# Shaping a minibinder against tRNA-specific adenosine deaminase

Our target is tRNA-specific adenosine deaminase from Sphaerotilaceae.

Target sequence: MNADAEQALRDEAHMRLALDQAHNAWLAGEVPVGAVIVHRGQVLATGYNRPITTNDPTAHAEIVALRHAATLLGNYRLPDCELFVTLEPCAMCAMALMHARFSRIVFATADPKTGAAGSVVDLFAQPLLNHHTRLQGGVLADPASRMLREFFAERRAQARERRAIRQGRIPVGEATELSPHDVQPHDL

Starting minibinder: QEKEEMERILKFAKREYRRFRRKNKKRYPEDSNKFKRAVIRDFREVLEERGFDYDKVFAKLYVLRQ

In silico complex, binder last:
């Protein structure tokens, strides 16, 4: 197996860890984005999206992981670090990642609404902004995209249920939690 | 002593993670998001019931799987 194929396997393994972090966000009711920071081939830090639960509008998975890694290394710059994140970074995170001097940023799925690594804009392609950091996308893009689609599908179903409760169509006791929609007609 | 305590916590955590994977295989396909969430939910609950710092243990567990 050549060096490119070995790197691809390692990159996929690290992105799977980032997807596991994204599940932590999902369980907390946050948009499921996860991140992992690798330092010299070893996982150093992790993060998951938590702006709602922490009342911090900057608490994206990348920023949470970045702050953790910086504390562990005792340095606000993260030389020899690579970041794996399940969703294309937004402009805030892209600039933070470049300030941190990551060697490489790897993302799974594009973000057509707010992505700043090629979708809406590409801040990494601006040579006056990016002196060092390499960028790569598409690693495990399909699993990452599917997770986001499933999350938003569940949120739409929850919203329909809550609207029905406000209109008096479903008793309140039957609509506590997400479980009321798990009851199949045959279970009655 | 602190290192030995963390090693005991991680050994417990690995065992419980494997147990919850086995439990949830009966309910969901292993390649589904429902399976992965169920395993993580059960695992977090057990760690937090024991007073462990879930985020710290979970991160270290992934480091050791390297």
């Amino acid at each position: 197996m050549n060096a490119d194929a070995e790197q691809a396997l390692r990159d996929e393994a690290h992105m799977r860890l980032a997807l596991d972090q994204a599940h932590n966000a999902w369980l907390a009711g946050e948009v499921p984005v996860g991140a992992v920071i690798v330092h010299r081939g070893q996982v150093l830090a992790t993060g998951y999206n938590r702006p709602i639960t922490t009342n911090d509008p900057t608490a994206h998975a990348e920023i949470v992981a970045l702050r953790h890694a910086a504390t562990l290394l005792g340095n606000y710059r993260l030389p020899d670090c690579e970041l794996f994140v399940t969703l294309e970074p937004c402009a805030m995170c892209a600039m933070a990642l470049m300030h941190a001097r990551f060697s490489r940023i790897v993302f799974a799925t594009a973000d057509p609404k707010t992505g700043a690594a090629g979708s809406v804009v590409d801040l990494f392609a601006q040579p006056l902004l990016n002196h060092h950091t390499r960028l790569q996308g598409g690693v495990l893009a399909d699993p990452a995209s599917r997770m986001l689609r499933e999350f938003f599908a569940e949120r739409r179903a929850q919203a329909r249920e809550r609207r029905a409760i406000r209109q008096g169509r479903i008793p309140v006791g039957e609509a506590t939690e997400l479980s009321p929609h798990d009851v199949q007609p045959h279970d009655l | 002593q602190e290192k030995e305590e963390m090693e005991r916590i991680l050994k417990f955590a690995k065992r419980e993670y494997r147990r919850f994977r086995r439990k949830n295989k009966k309910r969901y396909p292993e390649d589904s998001n429902k399976f992965k969430r169920a395993v993580i939910r059960d695992f977090r609950e057990v760690l937090e019931e024991r007073g462990f710092d879930y985020d710290k243990v979970f991160a270290k567990l992934y480091v050791l799987r390297q």

Every structure and outcome we discuss is computed, and none has been measured.

## Design 1

We begin with Asn33Gly/Ala59His. Asn33, on the binder's second helix, rests against target His23 and hydrogen-bonds to Glu150. Ala59, on the third helix, just grazes target Thr46.

By the model's reckoning, this is a far stronger binder, and it becomes our baseline, the design we build on. Gly33 hardly meets the target, but nearby binder Arg37 gains a hydrogen bond to target His23, while binder Ile40 loses touch with that residue. His59 lies against target Ala45 and His68 and hydrogen-bonds to Thr46 and the Leu44 backbone. Histidine plausibly fills space that alanine leaves empty, though either change could carry the gain.

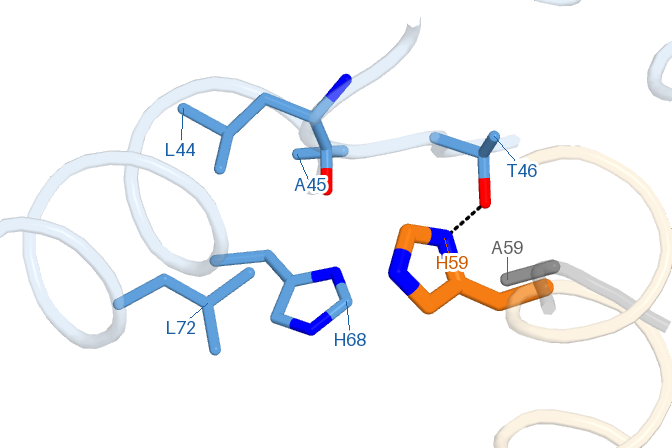
Ala59His, with the old side chain in gray, the new one in orange, and target Leu44, Ala45, Thr46, His68 and Leu72 in blue. These views use one predicted model apiece and draw its polar contacts as dashes; some don't hold up in repeat predictions, and the text doesn't count them.

## Design 2

Next comes His59Leu/Tyr62Arg. His59 makes the bonds we just met. Tyr62, a turn further along, touches target Leu17, Asp20 and Gln21 and hydrogen-bonds to Asp20.

Set against the baseline, this pair is predicted to underperform, so we drop it. Leu59 touches target Val43 and Thr46, and Arg62 forms a salt bridge with target Asp20. The binder shifts, and its Asp55 lets go of target Tyr48 and Arg50. Perhaps histidine's hydrogen bonds help hold the helix in register, something a leucine side chain cannot supply.

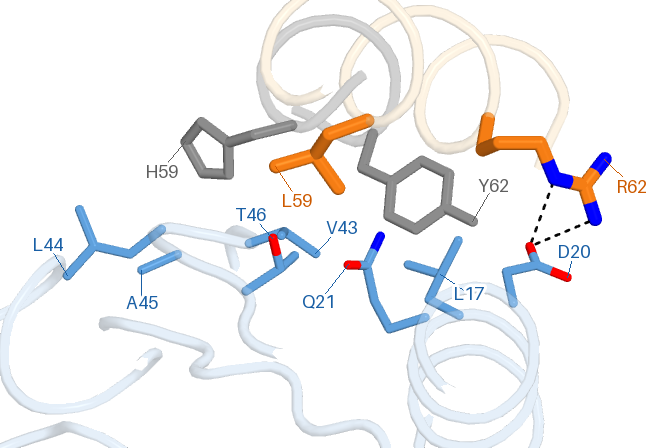
His59Leu/Tyr62Arg near target Leu17, Asp20, Val43 and Thr46.

## Design 3

Now consider Ile40Phe/Arg65Met. Ile40, on the second helix, leans on target Leu27. Arg65, late in the third, only brushes target Leu17 and Asp20.

The binder bearing these changes outperforms the baseline by a wide predicted margin, and both go forward. Phe40 settles against target Asp20 and His23, and binder Lys36 now presses on Asp20 too. Met65 has no lasting contact. I suspect the broad aromatic ring covers this stretch of target helix better, although we never see either change alone.

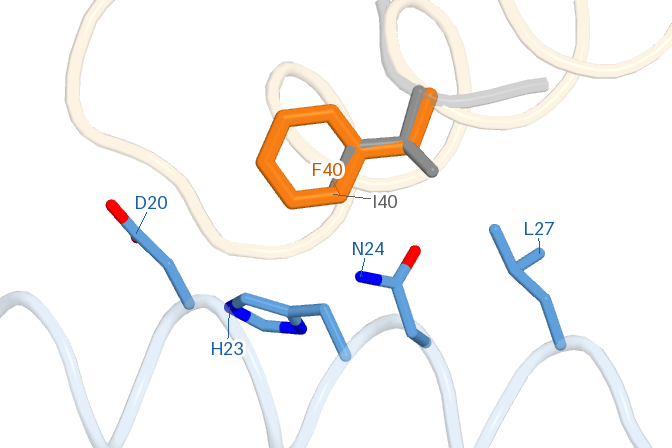
Ile40Phe beside target Asp20, His23, Asn24 and Leu27.

## Design 4

Lys25Ala takes us to the binder's first helix, where the lysine has no regular partner on the target.

In the model's estimate, this variant binds about as well as the baseline, so we keep the lysine. Alanine makes no lasting contact either, which suggests the interface has little use for this side chain.

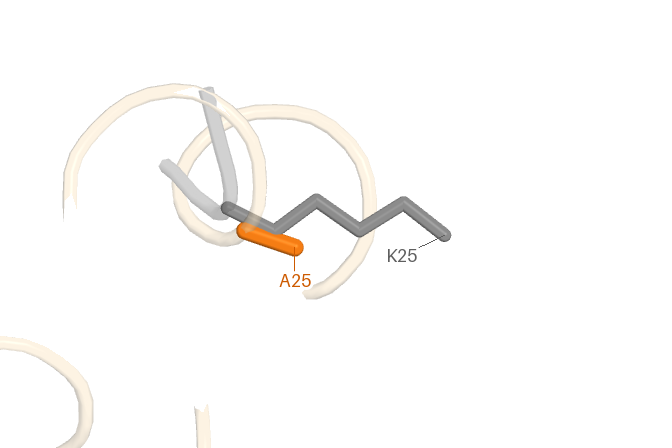
Lys25Ala, with no target residue near enough to draw.

## Design 5

Glu2Ser changes the beginning of that same helix, where the glutamate stays clear of the target.

Its predicted standing is about level with the baseline, and we leave it behind. Serine also stays clear. Binder Lys36 stops nestling against target Asp20, apparently at little cost.

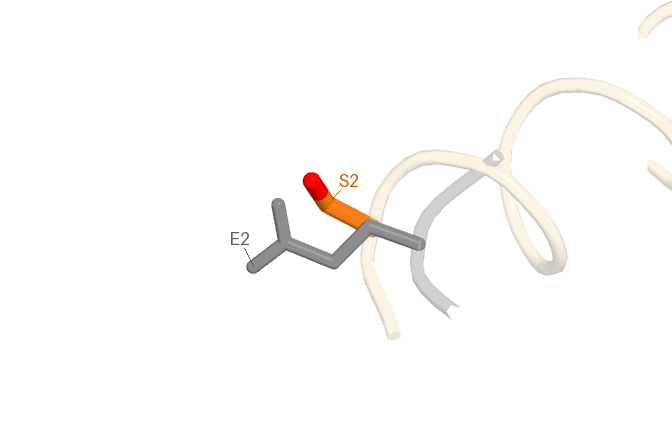
Glu2Ser, too far from the target for any of its residues to appear.

## Design 6

What about Arg37Ile/Arg41Leu, both on the second helix? Arg37 hydrogen-bonds to target His23 and lies along His23, Trp26 and Leu27. Arg41 also touches target Leu27.

The binder carrying this pair fares far worse in the prediction, and we discard it. It cannot be placed reliably on the target, so we have no new contacts to read. Arginine offers a long nonpolar stem and a polar tip, and shorter, greasy replacements may lack both the reach and the bonding.

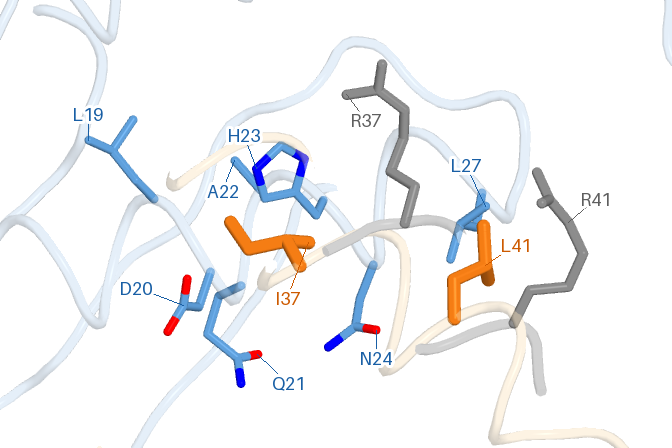
Arg37Ile/Arg41Leu laid onto the baseline's pose, near target Asp20, His23, Asn24 and Leu27.

## Design 7

Here is Tyr62Arg by itself. The tyrosine currently rests on target Leu17 and Asp20 and hydrogen-bonds to the latter.

By the model's reckoning, this is about as good a binder as the baseline, which stays in place. Arg62 forms a salt bridge with target Asp20 but gives up Leu17, seemingly an even trade. That points to His59Leu as the likelier culprit in Design 2, although the baseline has changed since then.

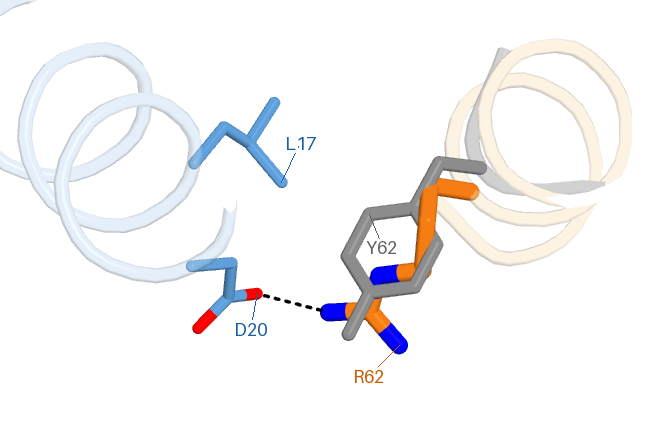
Tyr62Arg with target Leu17 and Asp20.

## Design 8

We return to the second helix with Lys36His. The lysine lies against target Asp20 and His23, forming a salt bridge with the aspartate.

Compared with the baseline, the variant is predicted to bind more weakly, so lysine stays. His36 keeps contact with target His23 but loses Asp20. Histidine is shorter and mostly uncharged at neutral pH, so the missing charge pair is a likely explanation.

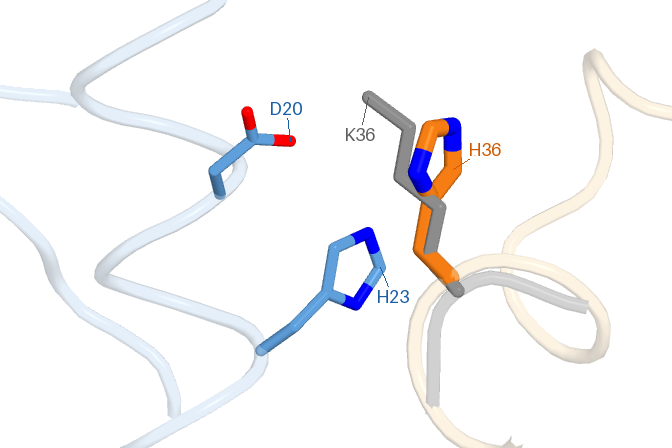
Lys36His next to target Asp20 and His23.

## Design 9

Now take Gly33Leu/Gln66Met. Gly33 only skims target His23, and Gln66, at the binder's tail, rests on target Val43.

The binder bearing these changes falls far below the baseline in predicted binding, and we keep neither. Leu33 reaches target His23, Arg146, Met147 and Glu150, while Met66 moves to target Leu17. But notice binder Arg37: it leaves target His23 and Leu27 for a salt bridge with Glu154. Bulk at position 33 may divert that arginine from a better site, though the tail change could also contribute.

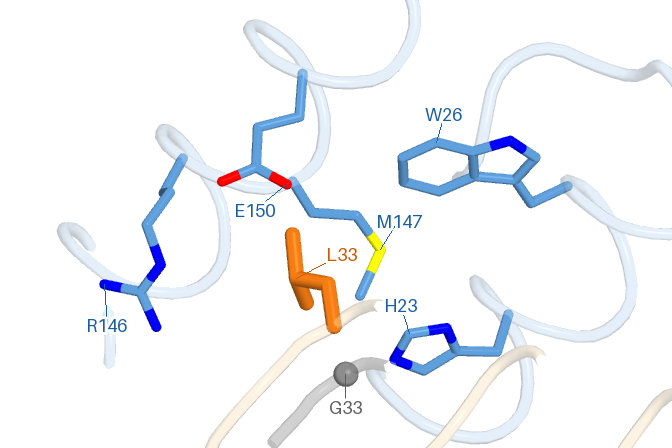
Gly33Leu among target His23, Trp26, Arg146, Met147 and Glu150.

## Design 10

Our next change is Tyr62Leu. Recall that this tyrosine touches target Leu17 and offers a hydrogen bond to Asp20.

The model predicts a stronger binder, and this becomes the baseline. Leu62 gives up target Asp20 and tucks against Leu17, Val43 and Thr46. Binder Lys36 loses its close packing with target Asp20 but retains the salt bridge. Leucine probably suits this largely nonpolar patch better than tyrosine or arginine, which both reach toward the aspartate.

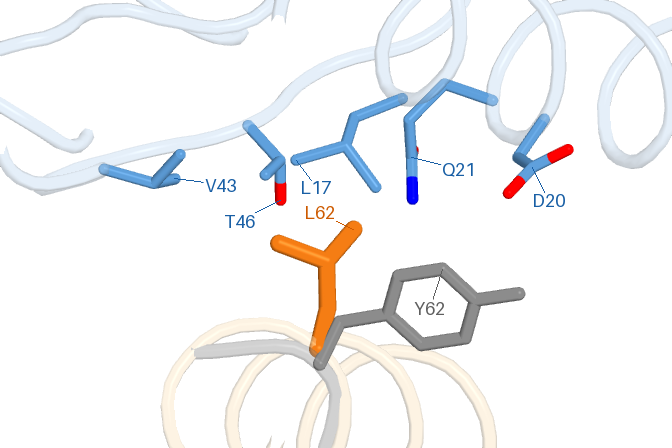
Tyr62Leu with target Leu17, Asp20, Gln21, Val43 and Thr46.

## Design 11

Arg27Lys alters a residue on the binder's first helix that has no persistent contact with the target.

Against the baseline, the computed result is roughly a tie, so arginine remains. Lysine keeps the positive charge and is just as uninvolved, which presumably explains why so little changes.

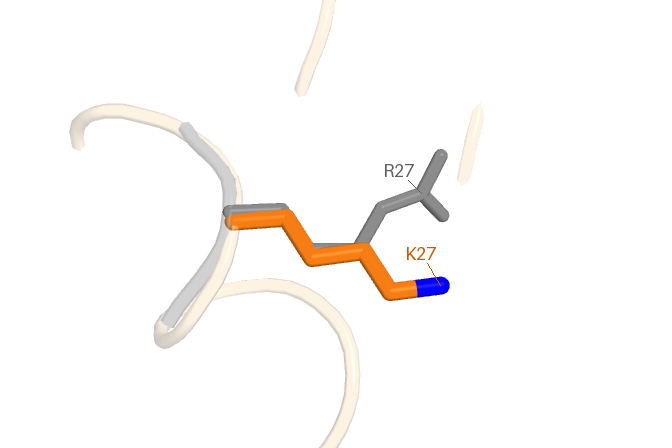
Arg27Lys, with no target residue within drawing distance.

## Design 12

Gly33Asn/Phe40Tyr restores the original asparagine and adds a hydroxyl to the ring. Gly33 is only just in reach of target His23, while Phe40 covers target Asp20 and His23.

The binder with this pair is predicted to underperform the baseline, and we set it aside. Asn33 hydrogen-bonds to target His23 and Glu150, and Tyr40 to target Asp20. Yet binder Arg37 again trades target His23 and Leu27 for Glu154. Its hydrogen bond to His23 appears only with glycine at position 33, so the new bonds may come at the price of a more useful one. We cannot separate out the tyrosine's effect.

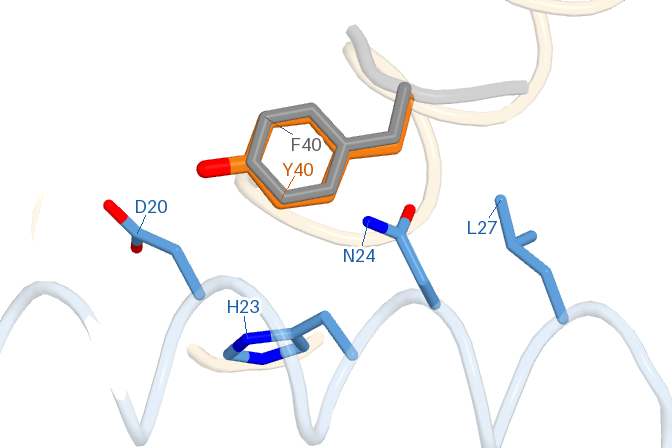
Phe40Tyr beside target Asp20, His23, Asn24 and Leu27.

## Design 13

Consider Lys36Ala/Asp55Leu. Lys36 pairs with target Asp20 and touches His23. Asp55, on the third helix, hydrogen-bonds to target Tyr48 and forms a salt bridge with Arg50.

By the model's reckoning, this is a far weaker binder, so the baseline stands. No dependable bound arrangement emerges. Neither replacement can pair with a charge, so we have probably removed an anchor from each contacting helix, though we cannot say which matters more.

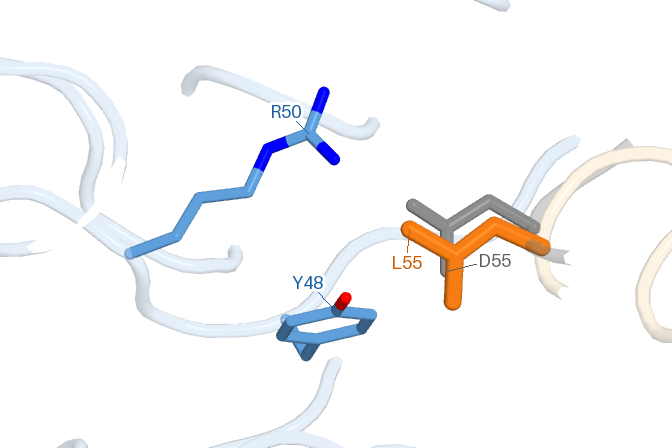
Asp55Leu with target Tyr48 and Arg50.

## Design 14

Next is Arg37Asp/Arg44Thr, on the second helix. Arg37 stretches across target His23, Trp26 and Leu27, bonding to the histidine, while Arg44 scarcely reaches target Tyr48.

This pair's predicted standing is far below the baseline, and we reject it. Again the model finds no trustworthy placement. A short, negative aspartate seems a poor substitute for arginine along that surface. Both designs that replace Arg37 fare badly, which is suggestive, but each carries a second change.

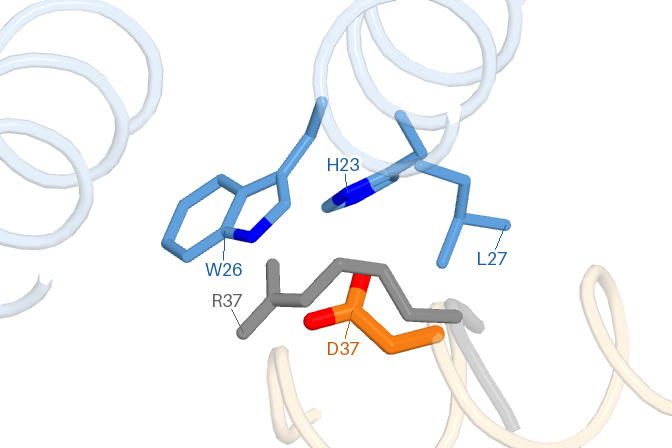
Arg37Asp overlaid on the baseline's pose, with target His23, Trp26 and Leu27.

## Design 15

Now we try Phe40Met/His59Phe. Phe40 sits on target Asp20 and His23. His59 touches target Ala45 and His68 and hydrogen-bonds to Thr46 and the Leu44 backbone.

The binder bearing these changes is expected to bind less well than the baseline, so neither survives. Met40 keeps the same partners. Phe59 occupies histidine's site without its hydrogen bonds, and binder Leu62 slips off target Thr46. Together with Design 2, this suggests that position 59 needs polar atoms as well as bulk, though methionine may share the blame.

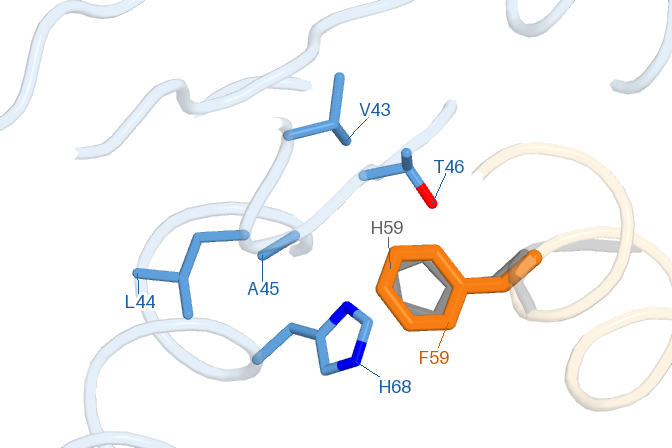
His59Phe among target Val43, Leu44, Ala45, Thr46 and His68.

## Design 16

Asp55Gly/Leu62Val falls within the third helix. Asp55 engages target Tyr48 and Arg50, and Leu62 meets target Leu17, Val43 and Thr46.

The model predicts weaker binding, and we stay with the baseline. Gly55 has no stable contact, and the shorter Val62 reaches only target Leu17. Lost polar bonds and thinner packing could each contribute, and glycine may also loosen the helix.

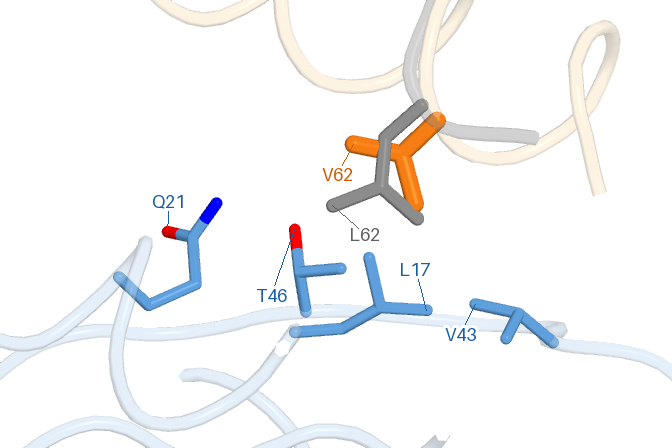
Leu62Val near target Leu17, Gln21, Val43 and Thr46.

## Design 17

Gln1Met changes the binder's first residue, which makes no sustained contact with the target.

Set beside the baseline, it is predicted to be about equal, and we do not adopt it. Methionine finds no partner either, so this end of the chain probably contributes little.

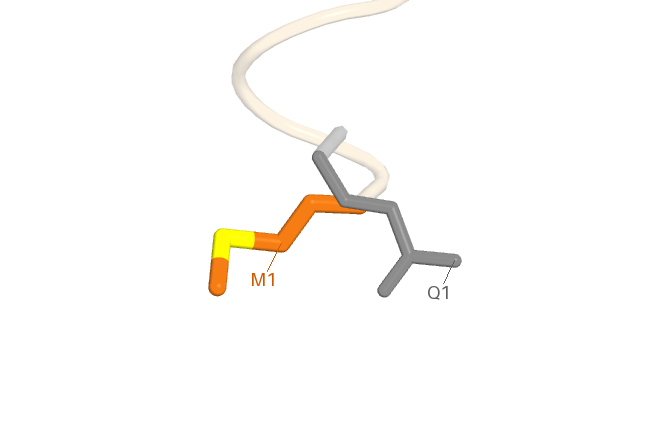
Gln1Met, with no target residue close enough to show.

## What this target wants

Our best design is Design 10, which carries Asn33Gly/Ile40Phe/Ala59His/Tyr62Leu/Arg65Met. It is predicted to bind far better than the start, with a confidently modelled interface.

Final sequence: QEKEEMERILKFAKREYRRFRRKNKKRYPEDSGKFKRAVFRDFREVLEERGFDYDKVFHKLLVLMQ

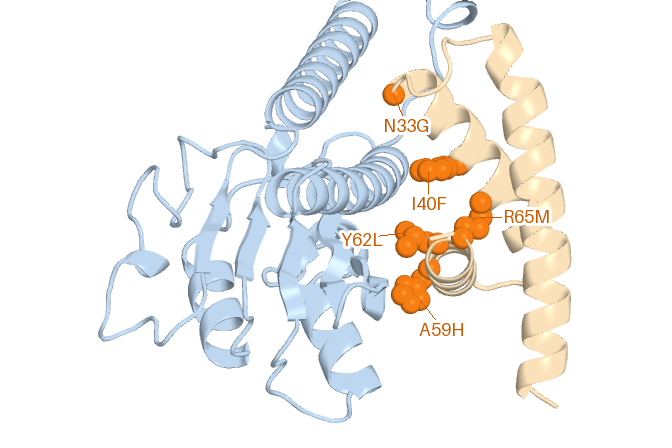
The whole final complex, with the target in pale blue, the binder in pale orange and the side chains that differ from the start as orange spheres.

So what do the predictions favor? On the binder's second helix, they favor a long, positive Lys36 opposite target Asp20, and an aromatic Phe40 over target Asp20 and His23. Binder Arg37 lies along target His23, Trp26 and Leu27, with binder Arg41 also covering Leu27. Glycine at position 33 seems to leave Arg37 room to bond.

On the third helix, they favor polar side chains with matching partners: binder Asp55 for target Tyr48 and Arg50, and binder His59 for target Thr46 and the Leu44 backbone. Position 62 does best with nonpolar leucine against target Leu17, Val43 and Thr46, the only gain we can trace to a single change. Binder Tyr54 bonds to target Asn24, and binder Gln66 to target Gln42 and the Val43 backbone, though neither is tested alone.

The predictions argue against removing the charge pairs, shortening Arg37, crowding position 33 or making position 59 purely nonpolar, with the caution that most of this evidence comes from paired changes. The changes tried at the chain's start and on the first helix make little difference. And whenever a side chain gains contacts, look at what its neighbours give up.